# Interface mutations in a minibinder against the histidine utilization repressor

The target is the histidine utilization repressor from Alphaproteobacteria, modelled with this sequence: MNNINELVIDRSGPLYQQIKDLILRKIGSGEWRAGDRIPTEHALVAELKASRMTINRALRELTQEGILARRQGSGTFVAPSKLESGLLEIRNIAAQIAGRGGVHSAELLRLEEIAVPTALKELMAGQGSRIFHCLMLHFENGVPVELEDRYVNPALVPGFIRQEFRAETPSGFLIRTMPYSHADHRISADIPTAEQKRLLRLKEGEPVLTLERHTWAGDEMITTVRLYHPGSRFAFGGAFTADR

The starting design is a 68-residue minibinder: STKFEAIFSEEDGIHSLSVFVNDELVNKKSSKSFREISDFAFEVGVLMVEAQKNGEDGLREFIAYMRQ

Structure prediction before any mutation:
Amino acid sequence: MNNINELVIDRSGPLYQQIKDLILRKIGSGEWRAGDRIPTEHALVAELKASRMTINRALRELTQEGILARRQGSGTFVAPSKLESGLLEIRNIAAQIAGRGGVHSAELLRLEEIAVPTALKELMAGQGSRIFHCLMLHFENGVPVELEDRYVNPALVPGFIRQEFRAETPSGFLIRTMPYSHADHRISADIPTAEQKRLLRLKEGEPVLTLERHTWAGDEMITTVRLYHPGSRFAFGGAFTADR
Amino acid sequence: STKFEAIFSEEDGIHSLSVFVNDELVNKKSSKSFREISDFAFEVGVLMVEAQKNGEDGLREFIAYMRQ
């Protein structure tokens, strides 16, 4: 575990960032895995020939980012892996949270049948004038992590409006009950609306990460959704933390 | 006011993510592996959030990173 002699640093750029990058590469390659102890600050100072302050900054930043975890009296460890499936995968947020040891809860804010909004008329062309609208706020350990703004085609999924979504999320219901042929994805980083700031408890200046997904059965839209995530609480994982 | 956006596409079994800043393409990654493109999208999403936080400096750094 303390194989510090294999660490290699390039002296270009800020040294603390190079040290962070080296640690991330060890984790990314699988050389250091969740729960592993990393070398001590003193060992890193000696082997990397960097000041204690530089090493401490790198470790503190990775700890603040959730990549490392400090256990008092025991040292610094690679944090337990957060659930890190790719962003574009169709996902059940409750299973994602449970998979990383969190407790999922949700609040159904709106579930109704409405006239197709102007913004969705092209997606719904030839498929009727009505659409189901579902707005749901998802929490991990009581902290809001995702606002789900979903539209569902009543002709394809007529039972959607009758669901209570107490034990099963809208995404879980759709995955289970409606085969699809493909999905389109778009991601963006947006300035939040006032409603998003309030519901997601966003800090001043905090953007939202938006995933927009359209899911199709052939040429017919099954569902279109916008998933809004707080920018500061969007978990690191996947390509950065070496999901192997 | 900066628009950071990435759009997924698929043709002939090849998955792609096209990355835009203010509607200008700044990177495109393609793979036959959906997982590789999904993981790249996660990386891009993290970087877009950081860029949005940092205004004009964030924009410049994001474009420089994407064009490497």
């Amino acid at each position: 575990m303390n194989n510090i002699n294999e660490l290699v640093i390039d002296r270009s750029g800020p040294l603390y960032q190079q040290i962070k990058d080296l640690i991330l590469r060890k984790i990314g390659s699988g050389e250091w895995r969740a729960g592993d102890r990393i070398p001590t600050e003193h060992a890193l100072v000696a082997e990397l020939k960097a000041s204690r302050m530089t090493i401490n900054r790198a470790l503190r930043e990775l700890t603040q980012e959730g990549i490392l975890a400090r256990r008092q009296g025991s040292g610094t460890f690679v944090a337990p892996s957060k659930l890190e499936s790719g962003l574009l995968e169709i996902r059940n947020i409750a299973a994602q949270i449970a998979g990383r040891g969190g407790v999922h809860s949700a609040e159904l804010l709106r579930l109704e049948e409405i006239a197709v909004p102007t913004a969705l008329k092209e997606l719904m062309a030839g498929q009727g004038s009505r659409i189901f609208h579902c707005l749901m706020l998802h929490f991990e350990n009581g902290v809001p992590v995702e606002l789900e703004d979903r539209y569902v085609n009543p002709a394809l999924v007529p039972g959607f409006i009758r669901q209570e979504f107490r034990a099963e999320t809208p995404s879980g219901f759709l995955i289970r009950t409606m085969p699809y042929s493909h999905a389109d994805h778009r991601i963006s980083a947006d300035i939040p609306t006032a409603e998003q700031k309030r519901l997601l408890r966003l800090k001043e200046g905090e953007p939202v990460l938006t995933l927009e997904r359209h899911t199709w059965a052939g040429d017919e839209m099954i569902t279109t959704v916008r998933l809004y995530h707080p920018g500061s609480r969007f978990a690191f994982g996947g390509a950065f933390t070496a999901d192997r | 006011s900066t628009k950071f956006e990435a759009i997924f596409s698929e043709e002939d079994g090849i998955h792609s993510l096209s990355v835009f800043v203010n509607d200008e393409l700044v990177n495109k990654k393609s793979s036959k592996s959906f997982r590789e493109i999904s993981d790249f999208a996660f990386e891009v999403g993290v970087l877009m959030v950081e860029a949005q936080k940092n205004g004009e400096d964030g924009l410049r750094e994001f474009i420089a990173y994407m064009r490497q």

All structures and effects on binding described here come from computation, not from experiment.

The site combines an exposed strand edge with a largely hydrophobic surface beside it. The binder's first strand pairs with that edge, its F4, A6 and F8 forming backbone hydrogen bonds with target A189, I187 and H185, respectively. The binder's first helix lies across the target loop G86–E89, the region from F234 to F240, and a patch around P207 and L209.

Each step is compared with the parent sequence, meaning the best design up to that point.

## 1. F8→Y + S38→M

Binder F8 pairs with target H185 and rests against L88, while S38, on the binder helix, hydrogen-bonds to the target backbone at G86–L88. The predicted effect of replacing both is strongly negative, and the parent is kept.

The binder adopts a different pose, with both new residues against target I187. Methionine is longer than serine and has no hydroxyl to offer the loop, which may explain the rearrangement, although this step does not separate the mutations.

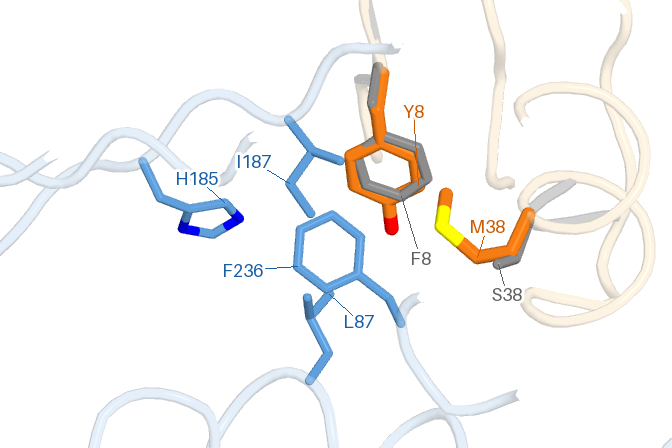
F8→Y + S38→M near target L87, H185, I187 and F236 (blue), with old side chains in gray, new ones in orange and the old binder overlaid on the new pose. The close-ups each come from a single predicted structure, whose polar contacts are dashed; only those that persist from model to model count as bonds in the text.

## 2. I37→L

I37, on the binder helix, only grazes target L88. Exchanging it for its isomer gives a much poorer predicted binder, which is set aside.

L37 makes no stable contact with the target. The pose shifts, taking binder F8 and F34 off target L88, and F8 replaces A6 against target I187. The shape of this side chain may help set the binder's helix against its own sheet, affecting the interface indirectly.

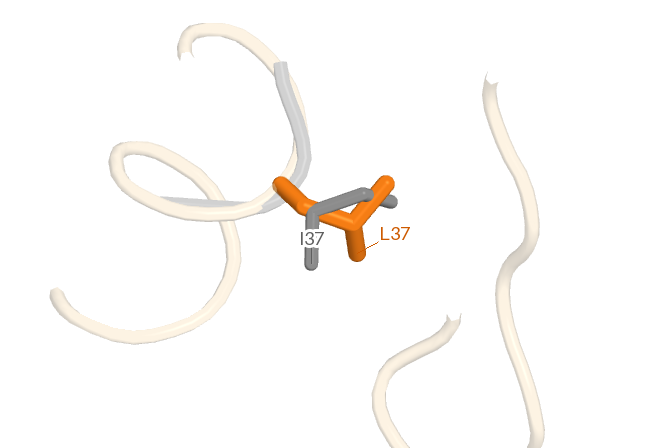
I37→L, with the old binder overlaid on the new pose and no target residue near enough to draw.

## 3. V46→E

Binder V46 projects from the helix toward target F234 and F240. Glutamate here has a large negative predicted effect and is not retained.

No reliable bound arrangement emerges, so its contacts are unknown. A likely cause is the cost of stripping water from a carboxylate to place it among nonpolar rings.

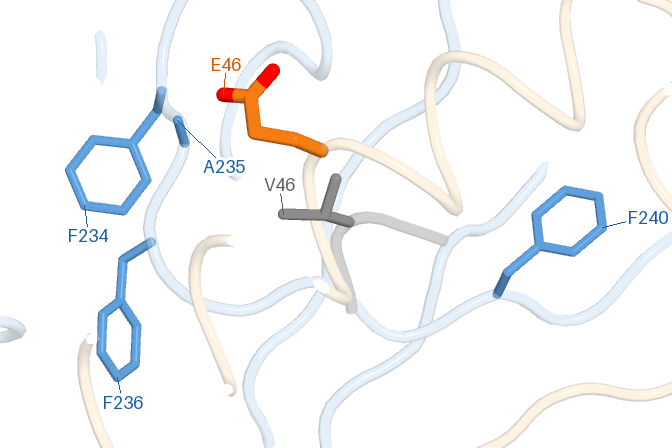
V46→E beside target F234, A235, F236 and F240.

## 4. E5→Q

On the binder strand, E5 lies along target R186 and forms a salt bridge with it. The glutamine variant is a far poorer predicted binder, so E5 stays.

The pose changes, and Q5 scarcely reaches the arginine. Because glutamine preserves the size of glutamate but removes its charge, the result suggests that the salt bridge helps position the strand.

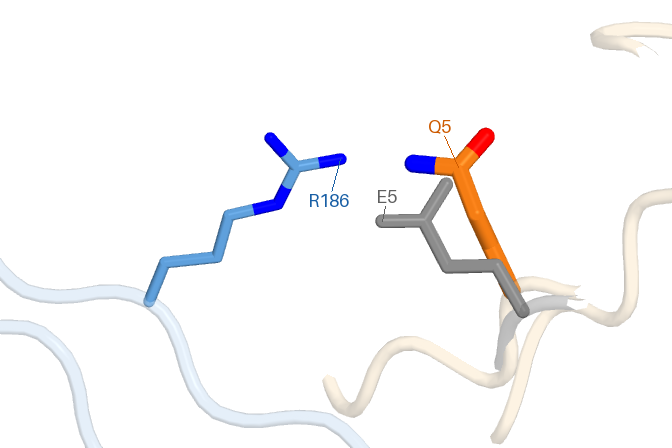
E5→Q and target R186, with the old binder superimposed on the new pose.

## 5. K53→A

K53, toward the end of the binder helix, contacts target P207. Shortening it to alanine has a positive predicted effect, and this variant becomes the parent sequence.

A53 still reaches P207. Binder Q52 gains contact with target I191, while binder A6 and I7 lose their packing against I187 and R186. A methyl group may be enough beside the proline, sparing the cost of confining a flexible, charged lysine.

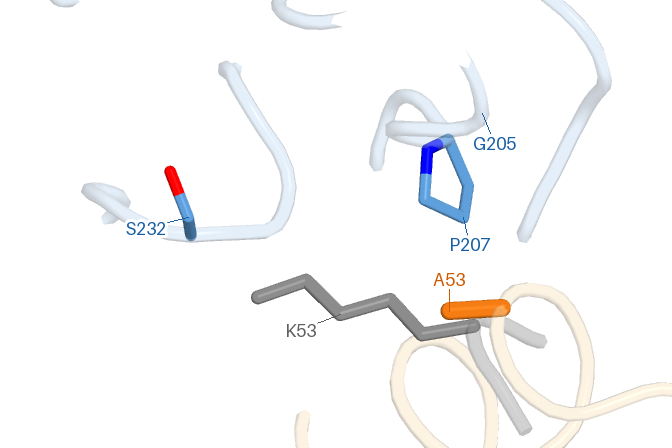
K53→A with target G205, P207 and S232.

## 6. A6→W

Binder A6 sits midway along the paired strand, its backbone hydrogen-bonded to target I187. With tryptophan, predicted binding is much poorer, and the parent stands.

The binder can no longer be placed with confidence. The bulky indole probably lacks room near I187 when the strands are close enough to pair.

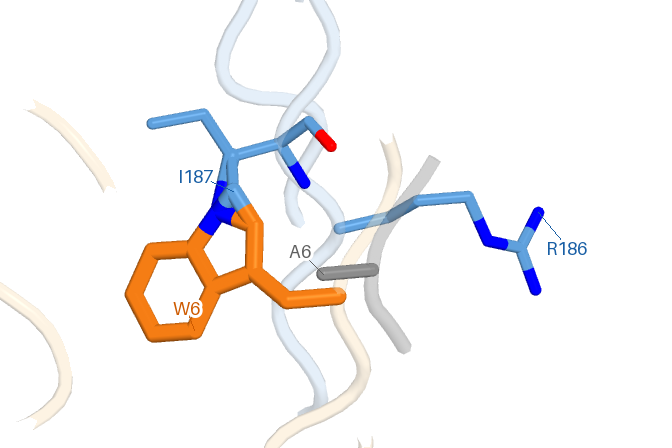
A6→W next to target R186 and I187.

## 7. F4→Y + F8→Y

These phenylalanines flank the binder's paired segment: F4 bonds to the backbone of target A189, and F8 bonds to that of H185 while touching L88. The double mutant is a better predicted binder, and both tyrosines are carried forward.

Their contacts match those of the phenylalanines and do not explain the gain, nor can either mutation be credited alone. That Y8 is accommodated here points to S38→M as the likelier problem in step 1, although the backgrounds differ.

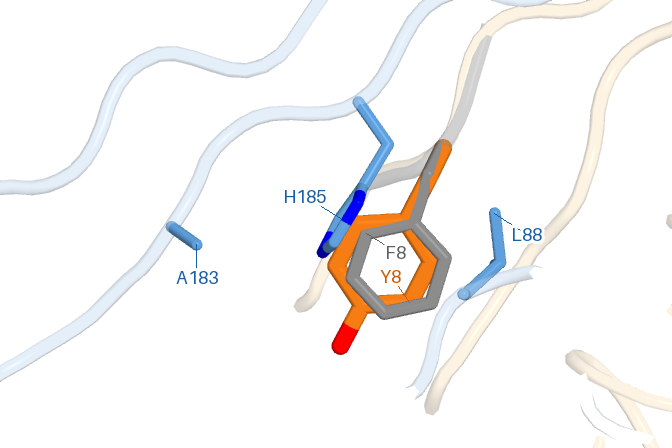
F8→Y among target L88, A183 and H185, with the old binder overlaid on the new pose.

## 8. Q52→L

From the binder helix, Q52 hydrogen-bonds to the backbone of target A189 and touches I191 and P207. The predicted effect of leucine is positive, so it joins the parent sequence.

L52 gives up the hydrogen bond and nestles against target A189, D190 and P207. Binder V49 now reaches A189, and F42 reaches A239. Binder E5 shifts its packing to S188 but keeps its salt bridge. Nonpolar coverage of this alanine and proline patch appears to be worth more than the lost bond.

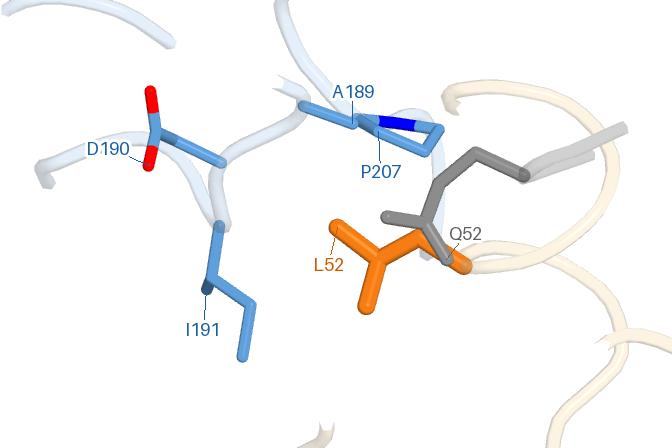
Q52→L with target A189, D190, I191 and P207.

## 9. E5→I + G45→V

Binder E5 holds the salt bridge to target R186, and G45, in the helix, only skims target I187, L209 and F234. Together the mutations have a strongly negative predicted effect, and neither is kept.

I5 touches R186 without pairing with its charge, and V45 presses against the residues that glycine skimmed. Binder S38 loses its hydrogen bond to target L87. The missing charge, crowding under the helix, or both could be responsible.

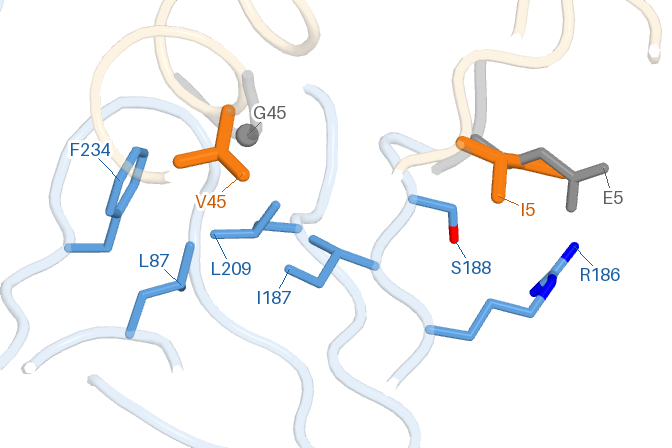
E5→I + G45→V amid target L87, R186, I187, S188, L209 and F234.

## 10. E5→P

Besides pairing with target R186, binder E5 leans on S188. Proline makes this a much poorer predicted binder and is dropped.

P5 has only marginal contact with target R186–S188, and the neighbouring backbone bond from binder Y4 to target A189 disappears. Like the other replacements at this position, proline removes the charge, and its ring probably also distorts the strand.

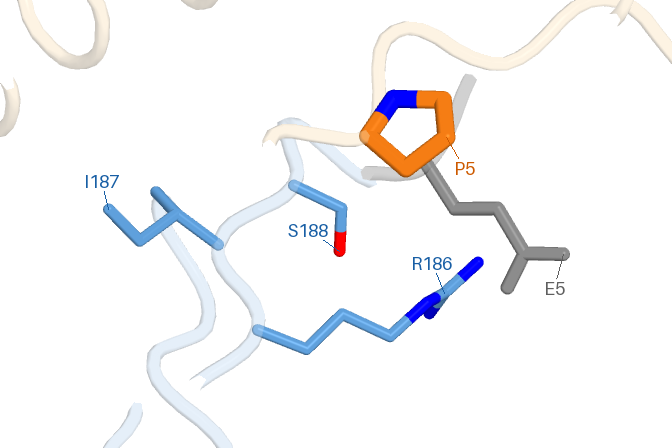
E5→P opposite target R186, I187 and S188.

## 11. A6→L + M48→I

Binder A6, on the strand, and M48, on the helix, converge on target I187, with M48 also touching S188. The predicted effect is large and negative, leaving the parent unchanged.

The modelled complex is too uncertain for contacts to be assigned. Crowding at position 6 would agree with step 6, but replacing flexible methionine with β-branched isoleucine may also contribute.

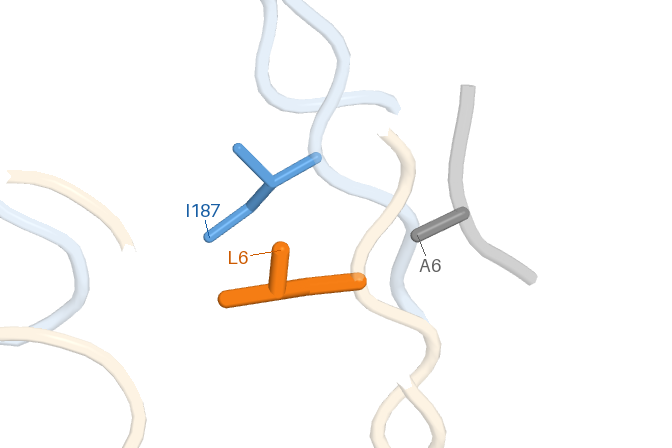
A6→L beside target I187.

## 12. Y4→T

Binder Y4 engages the target through a backbone hydrogen bond to A189. Predicted binding is far poorer with threonine, so tyrosine remains.

T4 merely brushes target I187–A189, and binder V49 and F42 lose contact with A189 and A239, respectively. Since both phenylalanine and tyrosine support the backbone bond, a large aromatic side chain may brace this end of the strand.

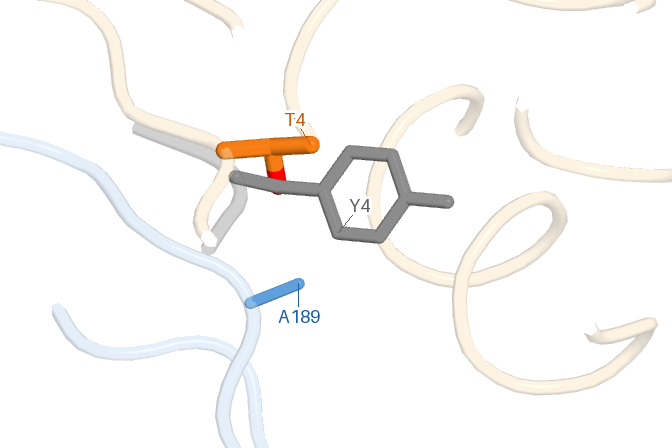
Y4→T near target A189.

## 13. L52→I

Binder L52 covers target A189, D190 and P207. Isoleucine has a negative predicted effect, milder than the earlier losses, and is not adopted.

I52 keeps those contacts and adds I191, but binder A6, F42 and V49 lose their packing against target I187, A239 and A189, respectively. Branching close to the backbone suits a helix less well and may alter how this one sits.

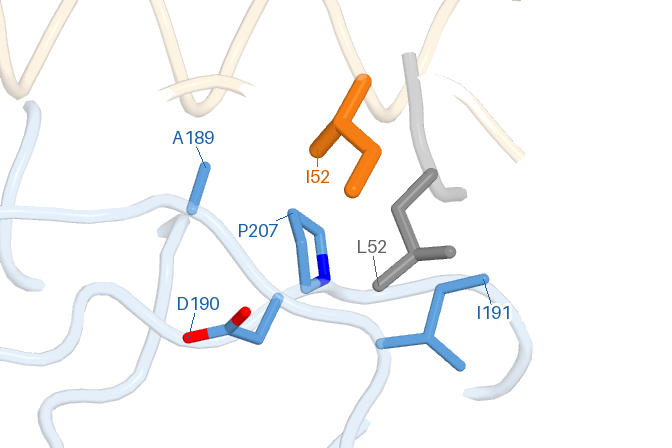
L52→I against target A189, D190, I191 and P207.

## 14. F42→N

F42 extends from the binder helix into a hydrophobic cluster of target L87, F234, F236, A239 and F240. The predicted effect of asparagine is roughly neutral, and the parent keeps F42.

N42 still touches F236 and hydrogen-bonds to the backbone of L87, while binder S38 loses its own bond to that residue. Binder V46 gains contact with F236. The new interactions may offset the loss of the ring, so even a residue with extensive contacts can be replaceable.

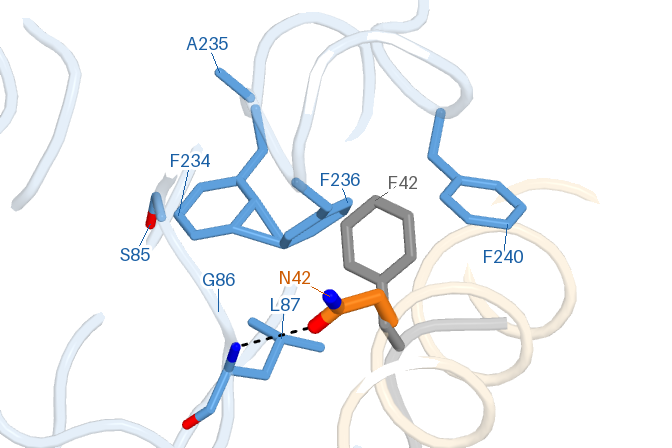
F42→N between target S85–L87 and F234, A235, F236 and F240.

## 15. G45→Q

Lacking a side chain, binder G45 makes only faint contact with target I187, L209 and F234. The glutamine variant is a much poorer predicted binder and is discarded.

Q45 contacts target I187, L209 and F236 and hydrogen-bonds to the F236 backbone, but binder S38 loses both its packing and its bond with target L88. As with valine in step 9, new contacts here accompany losses at S38, suggesting that glycine lets the helix lie close to the target.

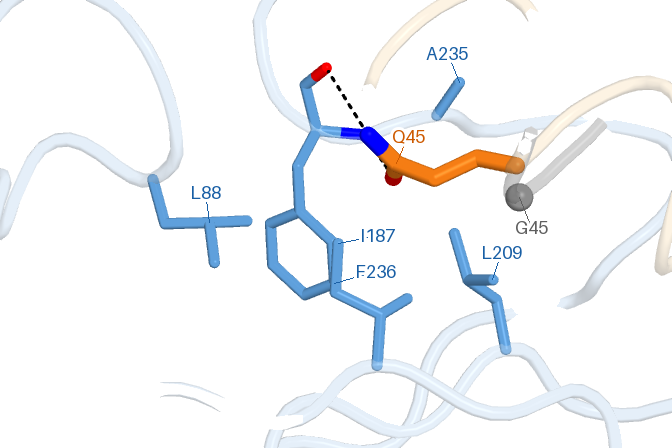
G45→Q surrounded by target L88, I187, L209, A235 and F236.

## The final design and what the predictions favor

The best design is the one from step 8, carrying F4→Y + F8→Y + Q52→L + K53→A. It is a far better predicted binder than the start, and its interface is modelled with confidence.

Final sequence: STKYEAIYSEEDGIHSLSVFVNDELVNKKSSKSFREISDFAFEVGVLMVEALANGEDGLREFIAYMRQ

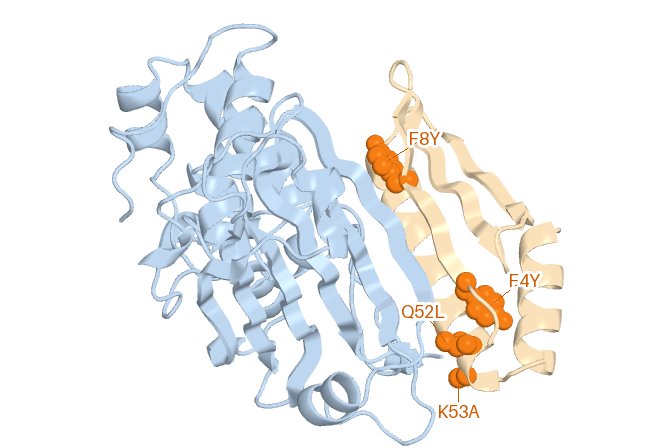
The final complex, with the target in pale blue, the binder in pale orange and side chains that differ from the start as orange spheres.

Along target H185–A189, the predictions favor a regular binder strand paired through positions 4, 6 and 8. It does best with aromatic residues at 4 and 8, preferably the tyrosine pair, a small alanine at 6, and glutamate at 5 to meet target R186.

On the binder helix, they favor serine at 38 to bond with the target loop backbone, isoleucine at 37, and glycine at 45 for a close approach. Nonpolar binder residues supply most of the remaining contact: F34 and A41 at target L88, V46 at F234, M48 at I187, and V49, L52 and A53 around P207. Position 42 accepts either phenylalanine or asparagine.

The predictions argue against removing the charge at binder position 5, replacing the ring at 4 with threonine, adding bulk at 6, 45 or probably 38, placing a carboxylate at 46, and treating leucine and isoleucine as interchangeable at 37 or 52.